# An antibody Fv against a TfoX N-terminal domain-containing protein

The target is a TfoX N-terminal domain-containing protein from the Bacteroidota/Chlorobiota group: MNALNKYNEAGESIEGAVSSNFFGKPCFKYNGKAFLSFFQEQMVFKLTNPEIHKEAMSLTGTKLFDPSGKNRPMKQWVQIPSEYSEKLIYFAEKAKEL

The starting Fv, with heavy (H:) and light (L:) chains each numbered sequentially, is: VH: QVQLVQSGAEVKKPGSSVKVSCKASGGTFKYHAISWVRQAPGQGLEWMGWIIRANGKTNYAQKFQGRVIITADESSNTAYMELNSLKSEDTAVYYCAKDNGNIDPSGSEISFGALRIWGQGTMVTVSS VL: DIVLTQTPLSLPVSLGDQASISCRSSQSVLDSIGLALLHWYLQKPGQSPKLLIYKAILQASGVPDRFSGSGSGTDFTLKISRVEAEDLGVYFCSQYDSSGSITFGAGTKLELK

Computed backbone of the complex, before any changes:
Amino acid sequence: MNALNKYNEAGESIEGAVSSNFFGKPCFKYNGKAFLSFFQEQMVFKLTNPEIHKEAMSLTGTKLFDPSGKNRPMKQWVQIPSEYSEKLIYFAEKAKEL
Amino acid sequence: QVQLVQSGAEVKKPGSSVKVSCKASGGTFKYHAISWVRQAPGQGLEWMGWIIRANGKTNYAQKFQGRVIITADESSNTAYMELNSLKSEDTAVYYCAKDNGNIDPSGSEISFGALRIWGQGTMVTVSS
Amino acid sequence: DIVLTQTPLSLPVSLGDQASISCRSSQSVLDSIGLALLHWYLQKPGQSPKLLIYKAILQASGVPDRFSGSGSGTDFTLKISRVEAEDLGVYFCSQYDSSGSITFGAGTKLELK
């Protein structure tokens, strides 16, 4: 299953999440707010809970989302490598709850 | 696991009505469309309509407009399809199926996906 | 209304063959991220339909890798790299229109020669 497939499976597994667009990028929204996005073959999660954010950032290859590429990262958005399969769904659920 | 369990087979007279139930278990489906699809013996699939329980919105196939009523009961997590003025050509297996990600909890956004989860089907036979 | 045309209507195969099934739509309909709202289902004898491929190219969970979807615009293809006995049945494509109505293709019966 490729990265785009993993992204869609994760978002569509969440009750009340809808596929949408966020500043020209794919996203899933819950209760009108984007919580999950897809960038450069990786999932990007809005993690506002400090403990969950720290947990995500502890994964090797994880970084803050920087869509401009000019070292201006969005502090609440965490980009996680696609190889963390089962954790992707976990973080999608946590992002939705926040 | 999410499952859709439908009511049992029915034998009906022409001109009567049938109401088929579709109970969801293993989760709530408040924000997802429940579609009704039928299949006459030896024939293909024919979409009849859907309902989104969260806002009560329905969408009916033109062929069934005025004859089909799709409802949902929040307390029992059950959708219903009622087909009126039955004819012999309405003899079919009636399926319910769940779509994904159709409306968010705020009601601000609607999207469409695929029918991922199907009920077991309900045979409705219309004969004199 | 969308018209979906499936070809062939019947596809005789031997086990181990590659199979290819076509679905042509009268109109292109995309989701919010540009994926086609075209899906593929398999109905085995006596069973409910099962989702195989959604949005033209995405595998549903639990579907074997020998199933793949391709196409864009109005022309779509489902391929089975090596047909197994459990793959026999009727394949349907479907498409949502922009109003949320669903159309199904007429079906393609995959059967042994």

Every structure here, and every gain, loss or tie, is computed rather than measured.

## CDR-H3 and CDR-L2

The first step puts leucine in place of H:Pro105 and tyrosine in place of L:Leu58. The proline rests against Gly16, Tyr30 and Asn31 of the target, whose residues carry no prefix, and L:Leu58 lies along helix residues Leu4, Asn5 and Asn8. The variant ranks far lower than the parent sequence, the best design so far. No reliable complex emerges, so either larger side chain could be responsible.

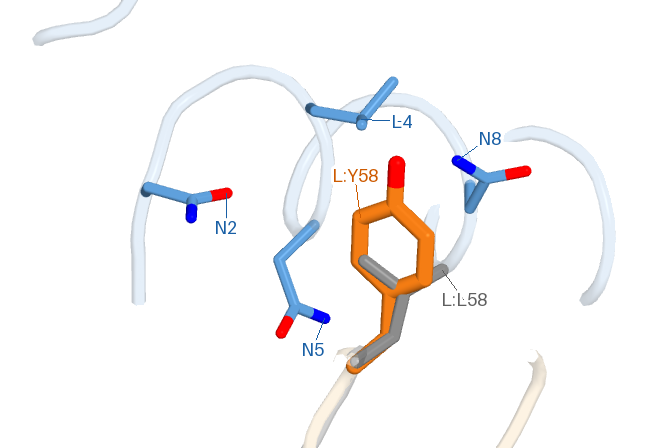
Tyrosine in place of L:Leu58, overlaid on the parent's pose near Leu4, Asn5 and Asn8, with the old side chain gray, the new one orange and target residues blue. These views use one predicted model apiece and draw its polar contacts as dashes; the description keeps to bonds found in a majority of the models.

Step 2 tries isoleucine in place of H:Pro105, with tyrosine in place of L:Ile57, which has no lasting contact. Predicted binding is much worse, and the Fv again cannot be placed with confidence. Proline's compact ring restrains the backbone, so a bulkier, branched residue may distort the loop, although the tyrosine could also contribute.

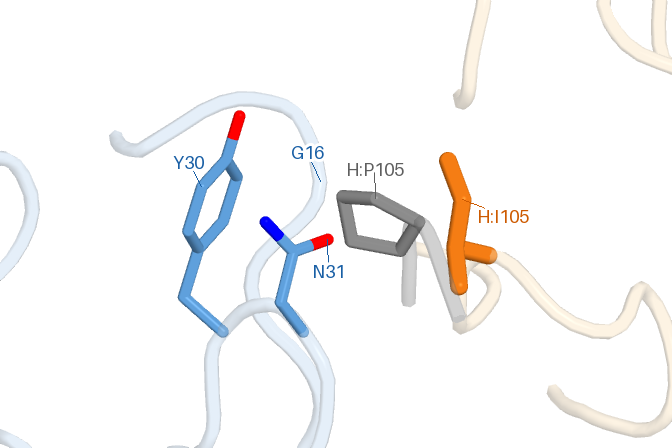
Isoleucine in place of H:Pro105, with Gly16, Tyr30 and Asn31.

Step 3 brings leucine in place of H:Asn102, asparagine in place of H:Ser108 and lysine in place of L:Ser61. H:Asn102 grazes Val18, L:Ser61 grazes Glu9, and H:Ser108 has no regular partner. This combination ranks far lower and yields no dependable structure. The slight original contacts do not explain so large a loss.

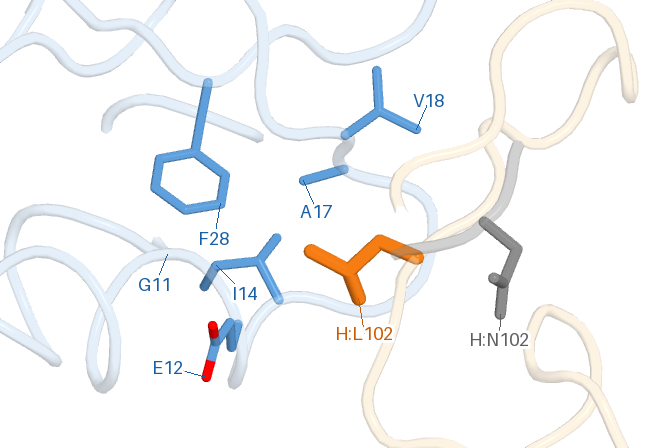
Leucine in place of H:Asn102, near Glu12, Ile14, Ala17, Val18 and Phe28.

## CDR-L1 and the Val18–Asn21 strand

Step 4 places leucine in place of H:Ser111, glutamine in place of L:Ser32 and histidine in place of L:Lys55. H:Ser111 touches Val18, L:Ser32 hydrogen-bonds to Ser19 and the Ser20 backbone, and L:Lys55 forms a salt bridge with Glu12. The result is predicted to bind far more weakly, and its placement is uncertain. Crowding at the strand and loss of the positive charge are both plausible causes.

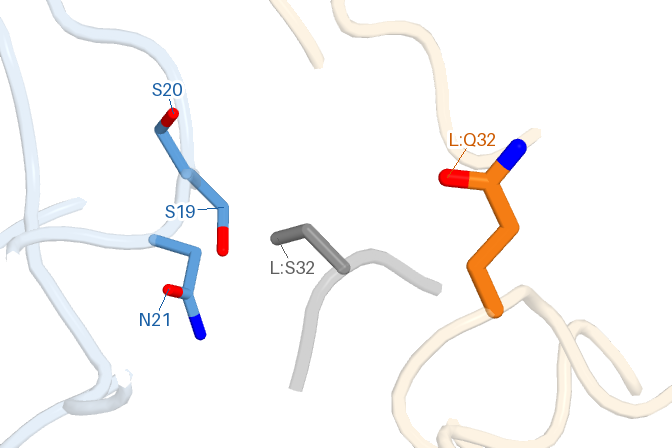
Glutamine in place of L:Ser32, overlaid on the parent's pose beside Ser19, Ser20 and Asn21.

Step 5 has asparagine in place of L:Ile33, which leans on Pro26, and glycine in place of L:Ser98, which sits clear of the target. The variant ranks higher and becomes the parent sequence.

L:Asn33 keeps the Pro26 contact and adds hydrogen bonds to Ser19, Asn21 and the Ser20 backbone, while L:Gly98 still makes no contact. L:Ser32 gives up its bonds to Ser19, H:His32 lies less closely against Glu15, and the L:Ser61 backbone gains a bond to Glu9. An amide both donates and accepts hydrogen bonds, which probably suits this polar patch, though the two edits are not tested separately.

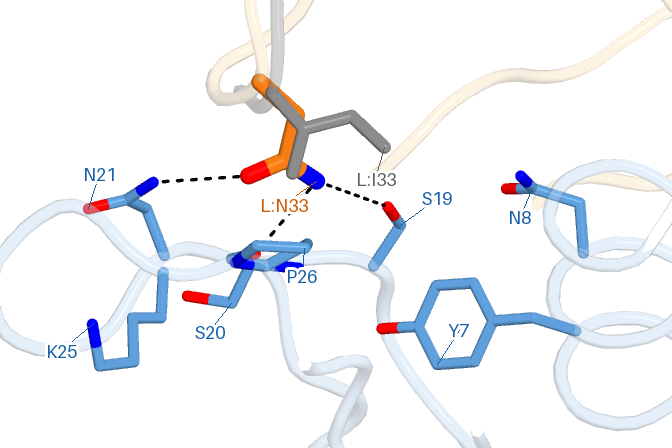
Asparagine in place of L:Ile33, near Ser19, Ser20, Asn21 and Pro26.

## The Ile14–Ala17 loop

Step 6 introduces arginine in place of H:His32, serine in place of H:Asn102 and valine in place of H:Ile103. The histidine hydrogen-bonds to Glu15, the asparagine now bonds to the Ala17 backbone, and the isoleucine brushes Gly16 and Val18. This design is predicted to bind better, and all three edits are carried forward.

H:Arg32 lies along Glu15 and reaches the backbone of Glu12 and Ser13. H:Ser102 nestles against Gly16 and bonds to the backbone of Gly16 and Ala17, while H:Val103 remains peripheral. The H:Lys30 backbone also gains a bond to Glu15. Exposed backbone offers polar partners, so the likely benefit comes from a long donor reaching the helix end and a short one fitting close to the loop.

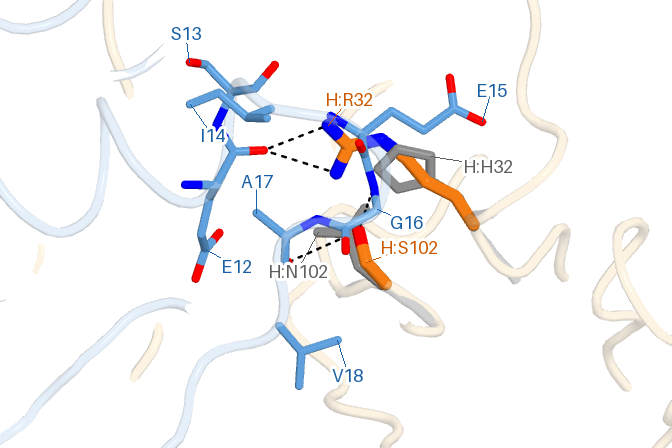
Serine in place of H:Asn102 and arginine in place of H:His32, beside target residues Glu12 to Val18.

Step 7 uses leucine in place of H:Ser102, the partner of Gly16 and Ala17, and leucine in place of L:Ala60, which just reaches Met1 and Glu9. It ranks far lower, without a trustworthy complex. Leucine has no side-chain hydrogen bond to offer, and this step and step 3 together suggest that H:102 needs a polar residue, although other edits accompany both.

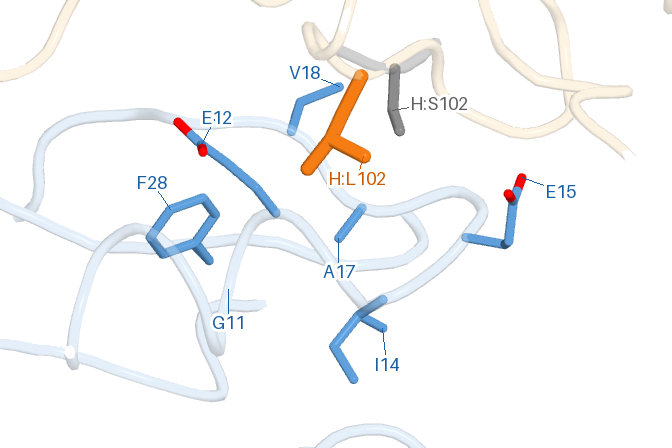
Leucine in place of H:Ser102, near Glu12, Ile14, Glu15, Ala17 and Val18.

## The strand and the N-terminal helix

Step 8 combines valine in place of H:Ser111 with phenylalanine in place of L:Asn33. The serine touches Val18 and bonds to the Ser19 backbone, and the asparagine bonds along Ser19 to Asn21 beside Pro26. The pair is predicted to bind worse. H:Val111 retains only Val18, and L:Phe33 only Pro26. Both edits remove hydrogen bonds to the strand, and the added nonpolar surface apparently does not compensate.

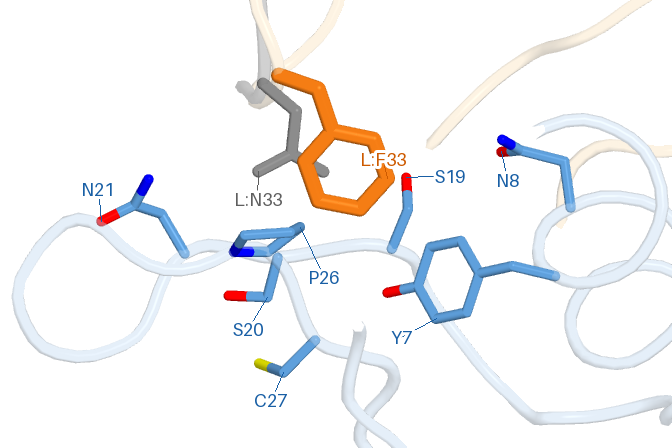
Phenylalanine in place of L:Asn33, near Tyr7, Ser19, Ser20, Asn21 and Pro26.

Step 9 takes aspartate in place of H:Ser108, leucine in place of H:Ile110 and lysine in place of L:Tyr54. Of the heavy-chain pair, only H:Ile110 reaches the target, lightly at Val18. The tyrosine, a framework residue, covers Asn8, Glu9 and Glu12 and hydrogen-bonds to Glu9. The variant ranks lower.

Neither new heavy-chain residue holds a contact. L:Lys54 forms salt bridges with Glu9 and Glu12, and H:Arg32 gains one with Glu15, but the ring's packing is gone and H:Ser102 loses Gly16. Exposed salt bridges compete with water, and L:Lys55 and H:Arg116 already serve the helix glutamates, so more charge may be worth less than the tyrosine.

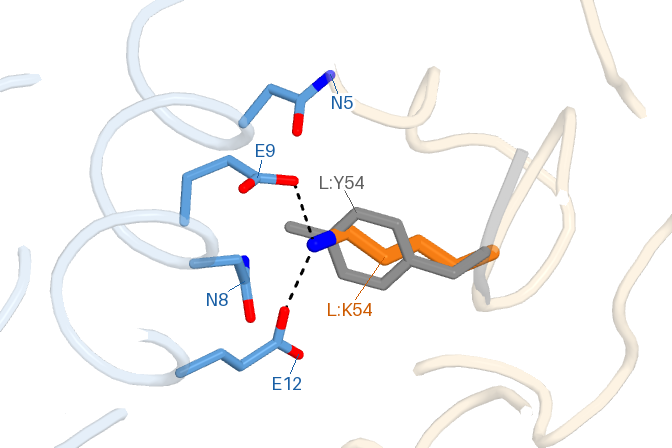
Lysine in place of L:Tyr54, facing Asn5, Asn8, Glu9 and Glu12.

## The Tyr30–Gly32 loop

Step 10 sets glutamate in place of H:Asp104, which bonds to the backbone of Asn31 and Gly32, and histidine in place of L:Leu35, which skims Asn8. The prediction is for much weaker binding. H:Glu104 touches Val18 and Asn31 and keeps the Gly32 bond, but loses the bond to Asn31. L:His35 makes no lasting contact, and both L:Tyr54 and H:Asn100 loosen from the helix. The longer acid may shift the fit, but these modest changes only partly explain the size of the drop.

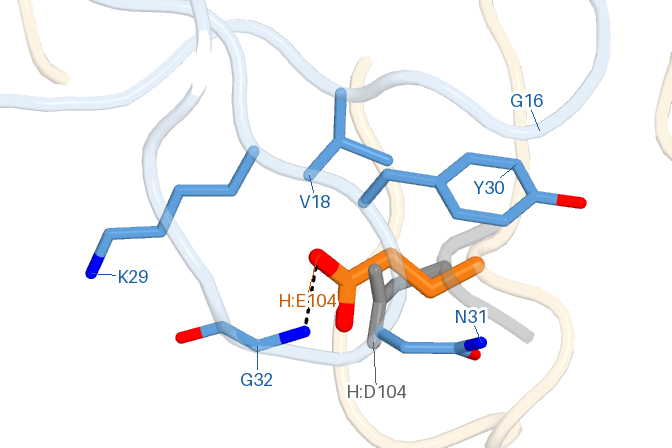
Glutamate in place of H:Asp104, near Val18, Tyr30, Asn31 and Gly32.

Step 11 involves tyrosine in place of H:Pro105, leucine in place of H:Glu109 and proline in place of L:Tyr54. These residues normally meet the Gly16, Tyr30 and Asn31 patch, the strand at Val18 and Ser20, and the helix, respectively. The design ranks far lower, and no convincing arrangement is found. With all these regions disturbed, blame cannot be assigned, although bulk at H:105 again accompanies a large loss.

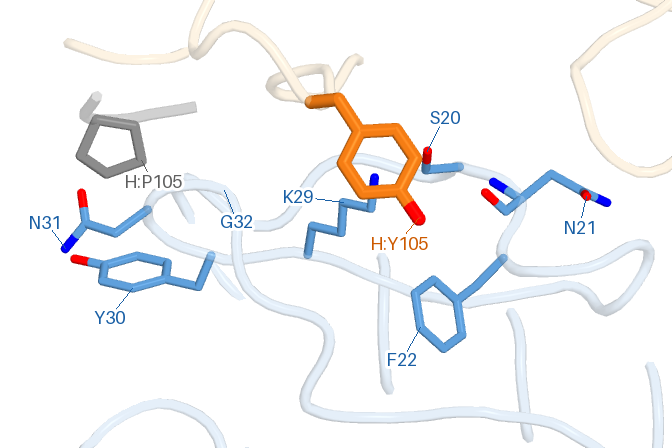
Tyrosine in place of H:Pro105, overlaid on the parent's pose near Lys29, Tyr30, Asn31 and Gly32.

Step 12 pairs serine in place of H:Pro105 with glycine in place of H:Ser106, whose backbone bonds to Asn31. It ranks about level with the parent sequence, which is retained.

H:Ser105 keeps the Tyr30 contact, bonds to the Asn31 backbone and makes a backbone-to-backbone bond with Gly16. H:Gly106 only brushes Asn31. H:Lys98 gains a salt bridge with Glu15, while H:Lys30 and H:Ser102 lose their bonds to Glu15 and Gly16, respectively. Proline is therefore replaceable, at least beside glycine, and small size may be what H:105 chiefly needs.

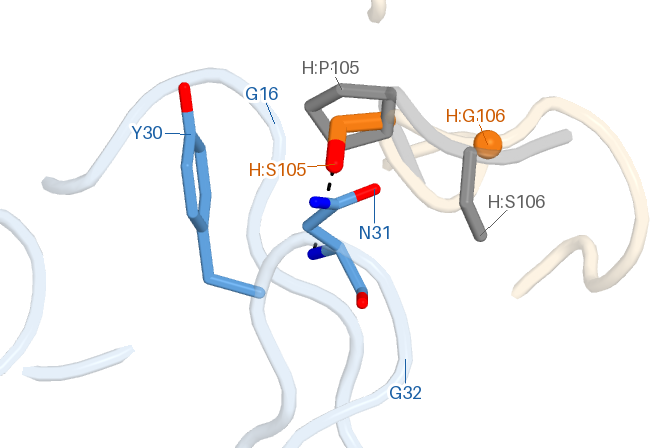
Serine in place of H:Pro105 and glycine in place of H:Ser106, with Gly16, Tyr30, Asn31 and Gly32.

## CDR-H1 and CDR-L1

Step 13 puts leucine in place of H:Arg32, threonine in place of H:Ser106 and threonine in place of H:Glu109. The old residues hydrogen-bond to the Glu12 and Ser13 backbone, to Asn31 and to Ser20, respectively. This variant is predicted to bind more weakly. H:Leu32 still touches Glu15, but those bonds all disappear, as do bonds from H:Tyr31, H:Ser102 and H:Asp104. The loss is probably spread across this polar network.

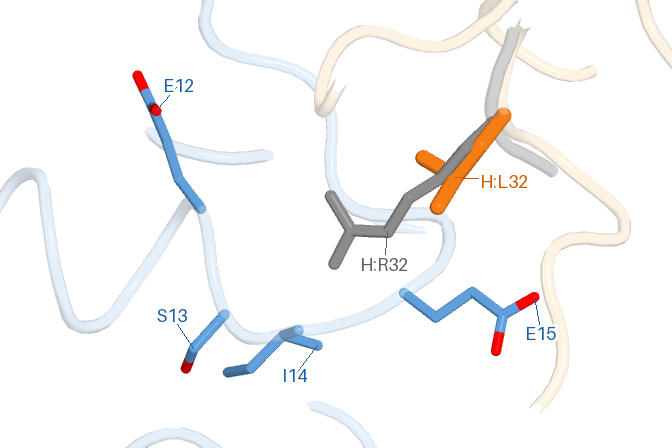
Leucine in place of H:Arg32, beside Glu12, Ser13, Ile14 and Glu15.

Step 14 tries arginine in place of H:Tyr31 and glycine in place of L:Ser32. The tyrosine lies against Glu15 and Gly16, with its backbone bonded to Glu15, while the serine now only skims Ser19 to Asn21. The variant is predicted to bind more tightly and becomes the parent sequence.

H:Arg31 keeps the Glu15 contacts, and the L:Gly32 backbone bonds to Ser19. L:Asn33 now bonds to Tyr7 and the Cys27 backbone, while the bonds from H:Ser102 to Ala17 and from H:Glu109 to Ser20 are lost. Glycine may let CDR-L1 settle into a better fit. Arginine may also suit the acidic surroundings, though it forms no salt bridge.

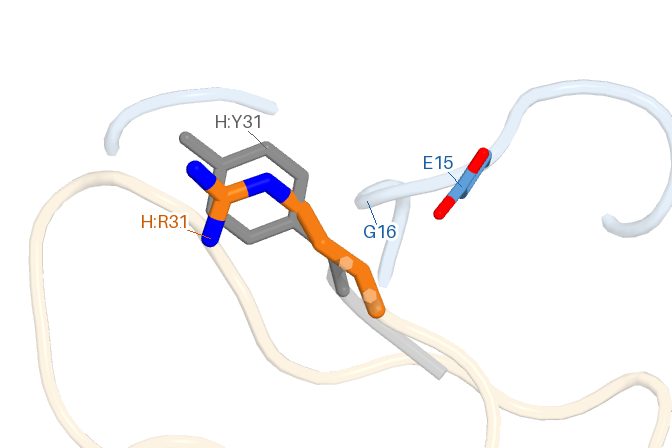
Arginine in place of H:Tyr31, beside Glu15 and Gly16.

Step 15 has isoleucine in place of L:Asn33, which engages Tyr7, Pro26 and Cys27, and phenylalanine in place of L:Leu58, which meets Leu4, Asn5 and Asn8. It ranks far lower. L:Ile33 touches Ser20, Asn21 and Pro26 without hydrogen bonding, and L:Gly32 loses its Ser19 bond. L:Phe58 keeps the leucine's partners. The lost bonds are the more visible explanation, consistent with steps 5 and 8, but the ring may also carry a cost.

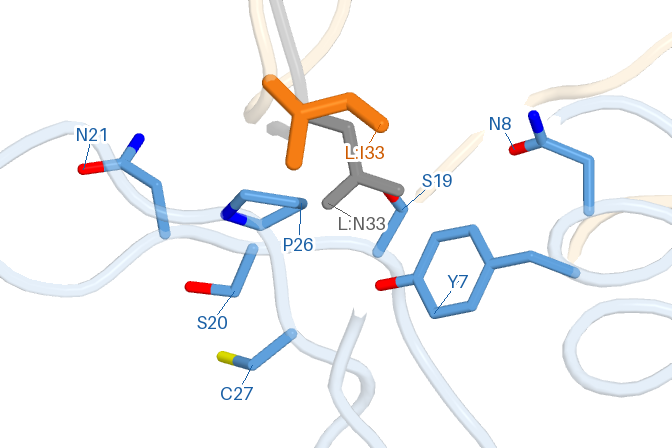
Isoleucine in place of L:Asn33, near Tyr7, Ser20, Asn21, Pro26 and Cys27.

## What the target asks of a binder

The best design comes from step 14. It carries H:Arg31, H:Arg32, H:Ser102, H:Val103, L:Gly32, L:Asn33 and L:Gly98, and ranks far higher than the start, with a confidently modelled interface.

Its sequence is: VH: QVQLVQSGAEVKKPGSSVKVSCKASGGTFKRRAISWVRQAPGQGLEWMGWIIRANGKTNYAQKFQGRVIITADESSNTAYMELNSLKSEDTAVYYCAKDNGSVDPSGSEISFGALRIWGQGTMVTVSS VL: DIVLTQTPLSLPVSLGDQASISCRSSQSVLDGNGLALLHWYLQKPGQSPKLLIYKAILQASGVPDRFSGSGSGTDFTLKISRVEAEDLGVYFCSQYDGSGSITFGAGTKLELK

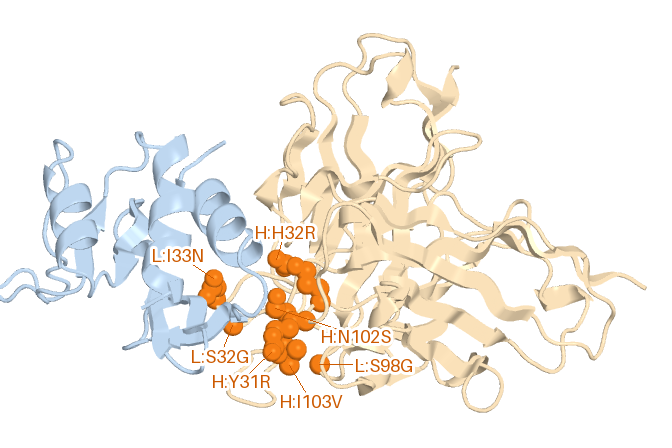
The final complex, with the target pale blue, the binder pale orange and side chains that differ from the start as orange spheres.

The predictions favor polar residues that reach the target's exposed backbone. From Glu12 to Gly16, that means arginine at H:32 and serine at H:102, with H:Arg31 against Glu15. At the Tyr30–Gly32 loop, they favor aspartate at H:104 and a small residue at H:105. Around the strands, they favor glycine at L:32 and asparagine at L:33, while keeping H:Glu109 and H:Ser111 against Val18.

On the helix, the favored design keeps L:Tyr54 and L:Leu58 for packing, and L:Lys55 and H:Arg116 for salt bridges to the glutamates.

The changes to avoid, as far as these combined edits show, are bulk at H:105, aromatic rings at L:58, a longer acid at H:104, removal of the L:54 ring, and hydrophobic replacements for the hydrogen-bonding residues at H:32, H:102, H:111 and L:33.